# Editing a nanobody against a Thermomonosporaceae ATP-binding protein

Our target was an ATP-binding protein from Thermomonosporaceae.

Target sequence: MPAVLLAPESPPLVLEPSDQAPAKARCYLTERFHELGHDDDFVGRLVVTELVTNSYKHVGVGRIVVRVFPDGCKPLTVIEVEDEGTALPVVRDEDGDAESGRGLLLMTQMVHDWGVRRLGKDGKIVWARCAR

Starting nanobody: EVQLVESGGGLVKPGGSLRLSCAASGFTLSEYTTAWFRQAPGKEREFVSAISFVGIITYADSVKGRFTISRDNAKNSLYLQMNSLRAEDTAVYYCAASQVYRSKKLLISDVNYWGQGTLVTVSS

Computed backbone of the complex, before any changes:
């Protein structure tokens, strides 16, 4: 009888930029939230939809990497979306395309916090921390 | 070489105004979150305001409505207009730059580069 193998740490999701990427990210997010014991993934799905949509629409090349993991110190779950672009997310509440900027405003209101970390000159991680 | 140089500090009466400037060299300010922090005697350095590289402006609650941060990308400079100054605004004010943006206040540990500071004294 073979030994029961321990499950590896959940791997990140790697996506190509496409209009199908947000749906794949939502499926991954739901699975990760269930693995982490969340009762509700509504905010998580909103976050990953917004971040992945911004990545494929505004970068459009390279890979999109999604990670979902618990915060080390607080009862929060971290959602990270990494892409290879220099295009940074823009929060706009009054200018131009108000509908494209509205998602980041909503996300800001629903998450504990969010931020961006630049990865040298060729990429970035956008992260958000959701309450459990 | 990266350098941030603050100016514009001085002595001012309560209710008065000052405008601080921070000239950057060796890097492009708009590619960073740029911020003002301050440190009053005997206290920890605290966040005042920031303009992120994503275009979002954040203020500490204690200064909101009285202070205005702005950035002039052509001059590679950051400004802090301080109005309705109070005694508790007395501090050394520091310009800061960071590769991190946070939706809440920027943390001291996020800062990559600090200026030397400019003293603001609010006194009768």
């Amino acid at each position: 009888m073979p030994a029961v193998l321990l499950a590896p740490e959940s791997p990140p999701l790697v996506l190509e930029p496409s209009d199908q990427a947000p749906a794949k990210a939502r499926c991954y997010l739901t699975e990760r939230f269930h693995e982490l014991g969340h009762d509700d993934d509504f905010v998580g799905r909103l976050v990953v939809t917004e971040l992945v949509t911004n990545s494929y629409k505004h970068v459009g090349v390279g890979r999109i990497v999604v990670r979902v993991f618990p915060d080390g110190c607080k009862p929060l779950t971290v959602i990270e979306v990494e892409d290879e672009g220099t295009a940074l997310p823009v929060v706009r509440d009054e200018d131009g395309d108000a509908e494209s900027g509205r998602g980041l405003l909503l996300m800001t209101q629903m998450v504990h916090d969010w931020g961006v970390r630049r990865l040298g000159k060729d990429g970035k991680i956008v992260w958000a921390r959701c309450a459990r | 070489e990266v350098q941030l140089v603050e100016s514009g500090g001085g002595l001012v009466k309560p209710g008065g105004s000052l405008r601080l400037s921070c000239a950057a060299s060796g890097f492009t300010l708009s590619e960073y979150t740029t911020a003002w922090f301050r440190q009053a005697p005997g206290k920890e350095r605290e966040f005042v305001s920031a303009i992120s590289f994503v275009g979002i402006i954040t203020y500490a609650d204690s200064v909101k409505g009285r202070f205005t941060i702005s950035r002039d990308n052509a001059k590679n400079s950051l400004y802090l207009q301080m109005n309705s100054l109070r005694a508790e605004d007395t501090a050394v004010y520091y310009c800061a730059a960071s590769q991190v943006y946070r939706s809440k206040k920027l943390l001291i540990s996020d800062v990559n580069y600090w200026g030397q500071g400019t003293l603001v004294t609010v006194s009768s």

Every structure and every effect on binding described here was predicted by computer, and none was measured.

## 1. F53M

We began in the nanobody's CDR2 with F53M, which ranked worse than the starting design. F53 had rested against the target's L88, V116 and R118, whereas the methionine variant could not be placed with confidence. Methionine is hydrophobic too, but a flexible chain probably filled that space less well than a flat ring.

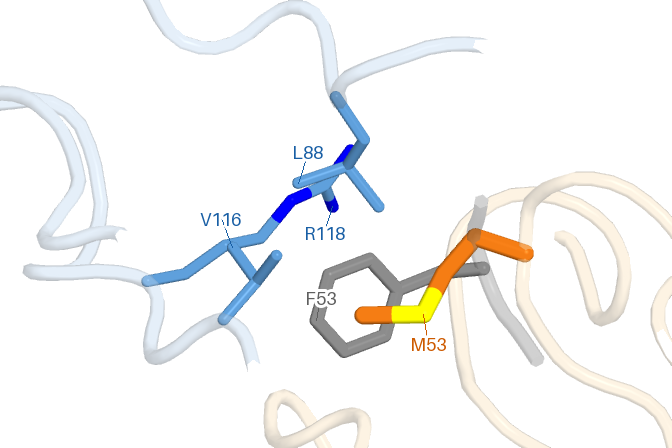
F53M beside target L88, V116 and R118, with the old side chain in gray, the new one in orange and the target's residues in blue. In every panel, a dashed line is a polar contact in that particular model; the text follows the consensus of the predictions, so the two can differ.

## 2. K104L

K104L, in CDR3, was predicted to be helpful, and this variant became the running best. The lysine had made a hydrogen bond to the backbone of target H112 and leaned against D113. Leucine gave up the bond and kept the D113 contact. Apparently neither that bond nor the positive charge was essential, and a less flexible, nonpolar side chain may have settled more easily on the strand.

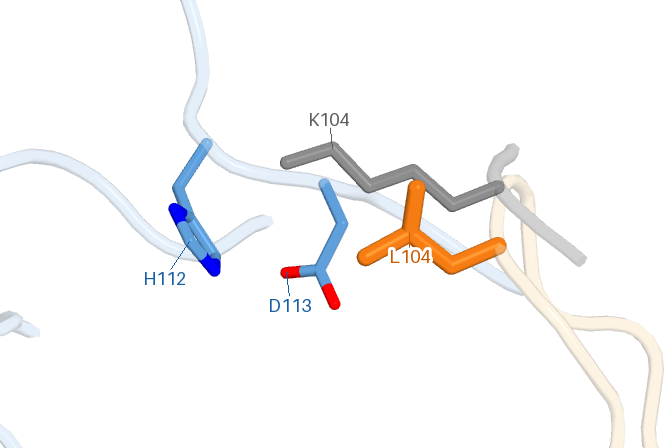
K104L with the target's H112 and D113.

## 3. F53W

With L104 carried forward, F53W was predicted to be harmless, ranking about level with the running best. Tryptophan met the same target residues as phenylalanine: L88, V116 and R118. So the site seemed to accept a larger aromatic ring without rewarding it, and F53 stayed.

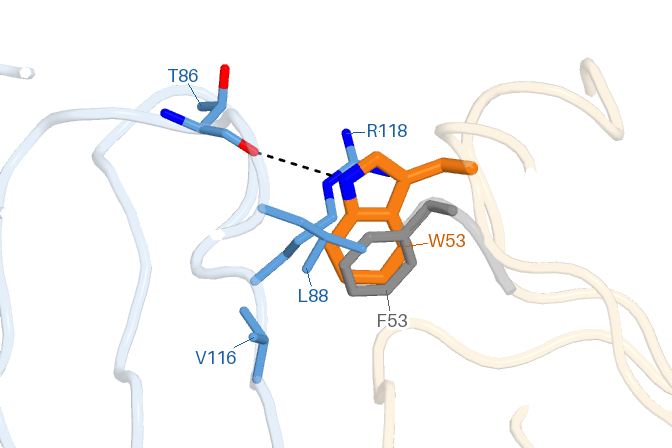
F53W among target T86, L88, V116 and R118.

## 4. R102E

The CDR3 charge reversal R102E scored far below the running best. Arginine had lain against target W127, and with glutamate no reliable binding arrangement emerged. Think of what a tryptophan ring offers: a broad, electron-rich face, which probably suited arginine's long chain and flat, positive tip better than a carboxylate.

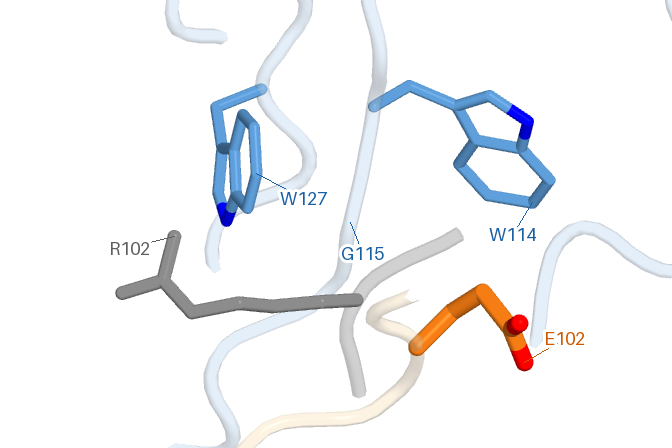
R102E, laid onto the earlier design's pose, near target W114, G115 and W127.

## 5. Y101R

Next door, Y101R ranked far worse. The tyrosine had covered W114, G115 and V116 on a target strand, while its backbone formed a hydrogen bond with that of V116. The arginine variant had no dependable pose to inspect. A likely explanation is that this largely nonpolar patch favored a ring over a charged group that is costly to remove from water.

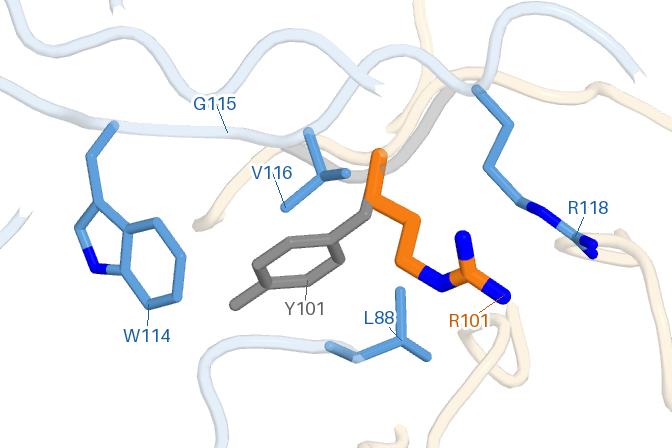
Y101R, superimposed on the earlier design's pose, with target L88, W114, G115, V116 and R118.

## 6. S103L

Further along CDR3, S103L was predicted to be very harmful. Serine had been doing a lot for its size: it touched target W114, paired with it backbone to backbone, and made a further hydrogen bond to that residue's main chain. With leucine, the nanobody's position became uncertain. The missing hydroxyl, the added bulk or both could have been responsible.

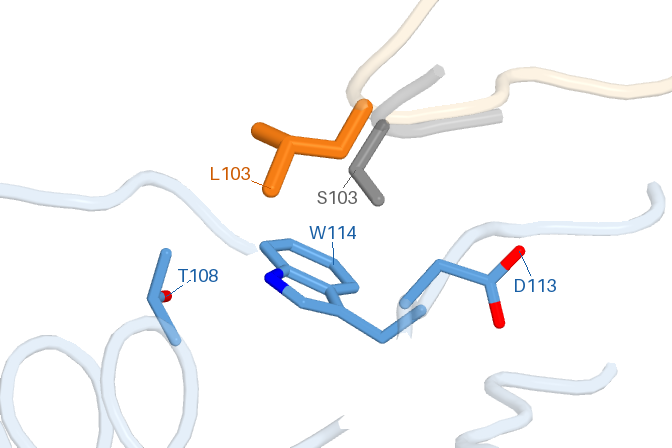
S103L next to target T108, D113 and W114.

## 7. S103T

What about threonine? S103T ranked worse than the running best, though the drop was smaller than with leucine. In place of serine's close, hydrogen-bonded fit against target W114, we had no confidently modelled complex. Threonine retains a hydroxyl, so its extra methyl group may have been awkward this close to the strand.

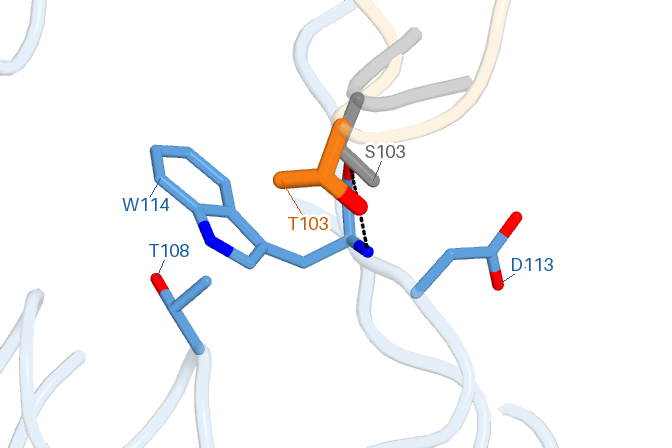
S103T with the target's T108, D113 and W114.

## 8. L104R

L104R scored below the running best. Leucine had sat against target D113, and you might have expected arginine to form a salt bridge there, but the variant gave no trustworthy pose. Leucine had now outranked both lysine and arginine, which suggested that a nearby acid was not reason enough for a long, positive side chain.

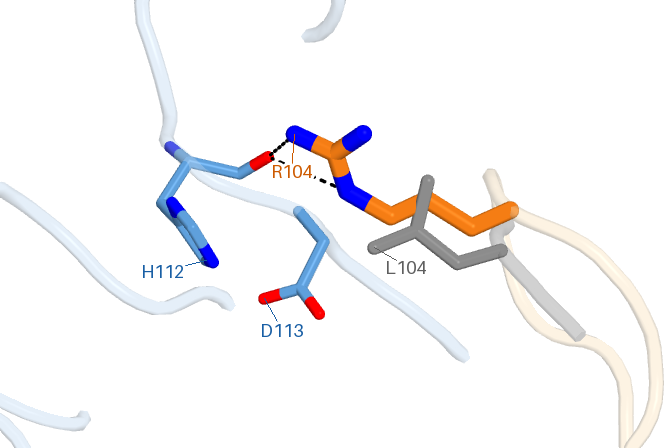
L104R beside target H112 and D113.

## 9. R102A

The prediction for R102A was that it would be very harmful. Alanine removed most of the side chain that had reached target W127, and the binding geometry was left unresolved. Because this edit added no negative charge, it suggested that losing the arginine was costly in itself.

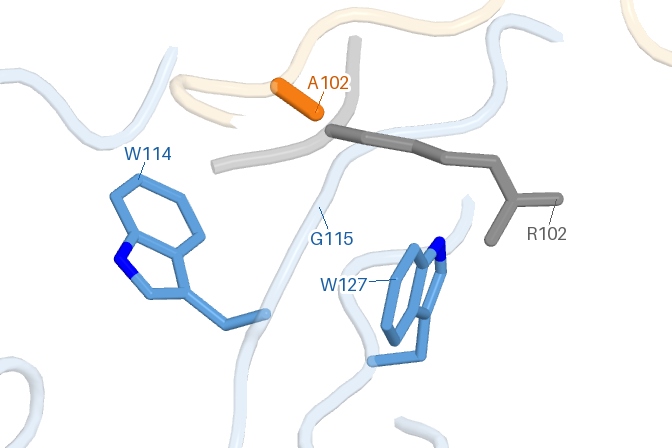
R102A, placed on the earlier design's pose, with target W114, G115 and W127.

## 10. Y101F

Y101F scored above the running best and was carried forward alongside L104. Like tyrosine, phenylalanine covered target W114, G115 and V116 and kept the backbone hydrogen bond with V116. The contacts therefore did not explain the gain. Perhaps the ring did the useful work, and the hydroxyl had been shielded from water without gaining a partner.

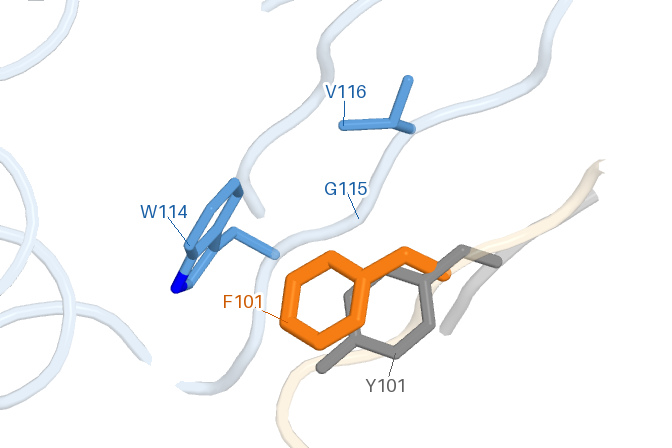
Y101F against target W114, G115 and V116.

## 11. R102V

On this new background, R102V ranked far worse. The arginine by now only grazed target W114, G115 and W127, yet with valine the nanobody could not be positioned reliably. Such light contacts hardly accounted for so large a loss. Still, an acidic, a small and a branched hydrophobic replacement had all fared badly, pointing to a need for arginine's reach, its charge or both.

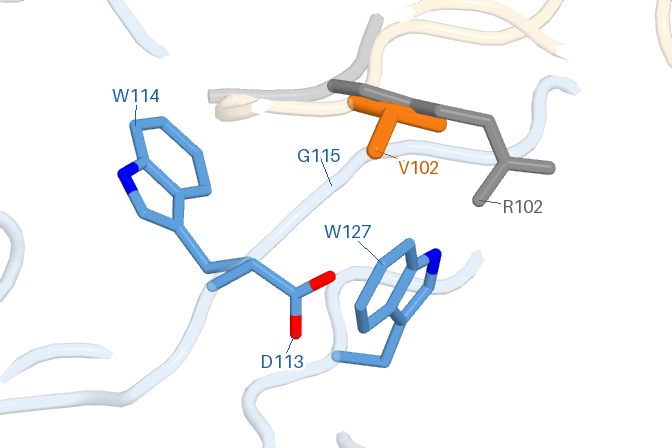
R102V near target D113, W114, G115 and W127.

## 12. S103T alongside F101

S103T came up again, now with F101 present, and was predicted to be harmful. This time we had a pose to examine. Threonine preserved both hydrogen bonds and the packing with target W114, and the nanobody's V100 even gained a contact with target R117. Nothing in those contacts explained the drop, although the branched side chain may have introduced some strain.

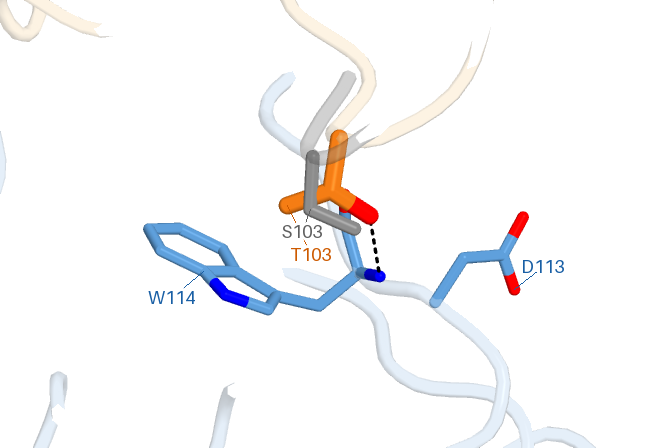
S103T beside target D113 and W114.

## 13. S103H

S103H scored far below the running best. Histidine kept serine's hydrogen bonds and packing with target W114, and also reached T108 and D113. Elsewhere, however, the nanobody's R102 came near the like-charged target R129, and its Q99 stopped resting on target R118. The larger residue plausibly shifted the loop, buying local contacts at its neighbors' expense.

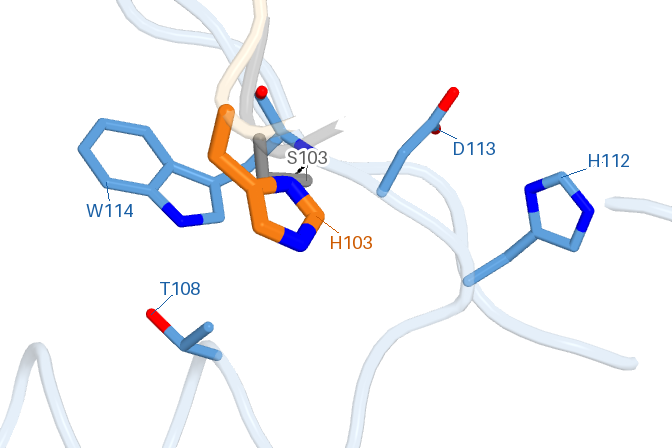
S103H among target T108, H112, D113 and W114.

## 14. F53V

Back in CDR2, F53V was predicted to be very harmful. Phenylalanine had spanned target L88, V116 and R118, while valine yielded no convincing complex. As with methionine, hydrophobicity alone seemed insufficient, and valine was probably too short to bridge those residues.

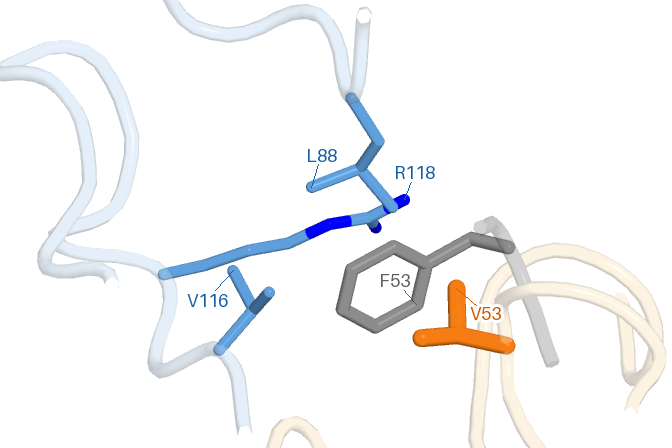
F53V with the target's L88, V116 and R118.

## 15. F53Q

At the same position, F53Q ranked far worse than the running best. A flexible, polar amide replaced the ring that had lain on target L88, V116 and R118, and the pose was again uncertain. Of the replacements tried here, only tryptophan had held level, so the likely requirement was a broad aromatic face.

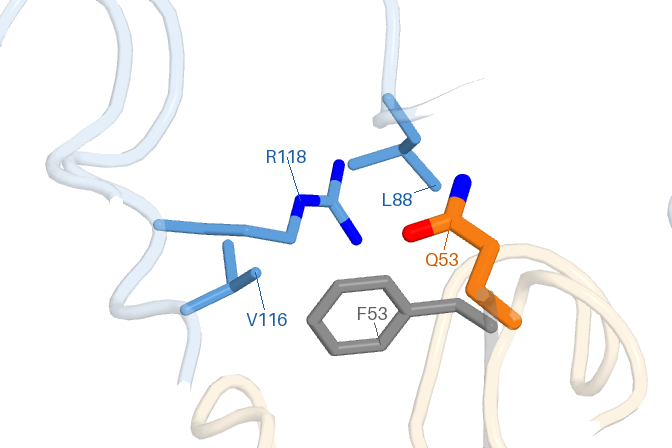
F53Q, overlaid on the earlier design's pose, near target L88, V116 and R118.

## 16. V54L

The neighboring CDR2 edit, V54L, scored far above the running best and was kept. Valine had touched target P89 and W114, whereas leucine touched L88 and W114. Its extra reach may have made a snugger hydrophobic fit between the target's loop and strand. CDR3 adjusted as well, with V100 gaining contact with target R117 and F101 losing its packing on target V116, so the benefit need not have been entirely local.

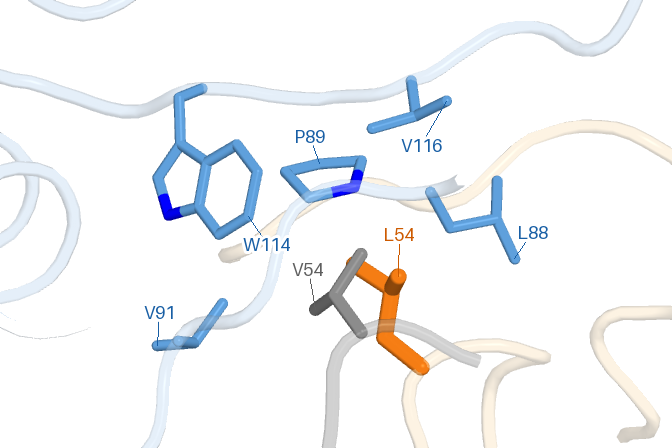
V54L among target L88, P89, V91, W114 and V116.

## What this target wants from a binder

The best design overall carried K104L, Y101F and V54L. It ranked far better than the start, and its interface was predicted with confidence.

Final nanobody: EVQLVESGGGLVKPGGSLRLSCAASGFTLSEYTTAWFRQAPGKEREFVSAISFLGIITYADSVKGRFTISRDNAKNSLYLQMNSLRAEDTAVYYCAASQVFRSLKLLISDVNYWGQGTLVTVSS

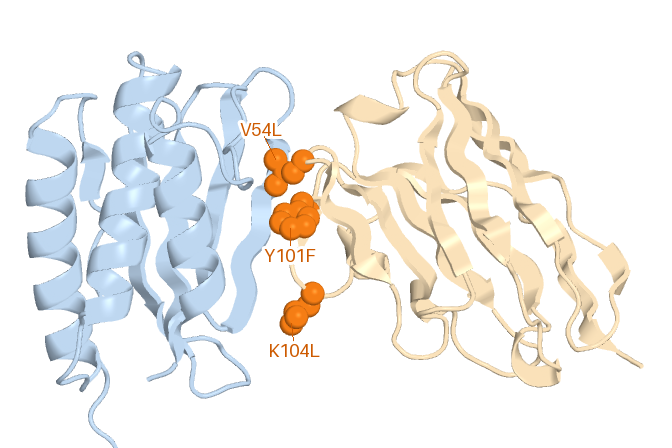
The whole final complex, with the target in pale blue, the nanobody in pale orange and the side chains changed by V54L, Y101F and K104L as orange spheres.

So what should you take away? The predictions favored a CDR3 lying along the target strand from D113 to R118, with backbone hydrogen bonds from the nanobody's Q99, F101 and S103 to the target's R118, V116 and W114, respectively. Among the side chains tried, they preferred phenylalanine at 101 over target W114 and G115, arginine at 102 against W127, a small serine at 103 beside W114, and leucine at 104 against D113.

In CDR2, they favored an aromatic ring at 53 across target L88, V116 and R118, and leucine at 54 reaching L88 and W114. The nanobody's E31 also made a backbone hydrogen bond to target R118, but like Q99 and V100 it was never varied.

The predictions argued against giving up the ring at 53, putting arginine at 101, replacing R102, enlarging S103 or placing a positive charge at 104. They also showed that extra contacts did not guarantee a better rank: every predicted gain came from a modest shift toward a more hydrophobic side chain at a position already touching the target.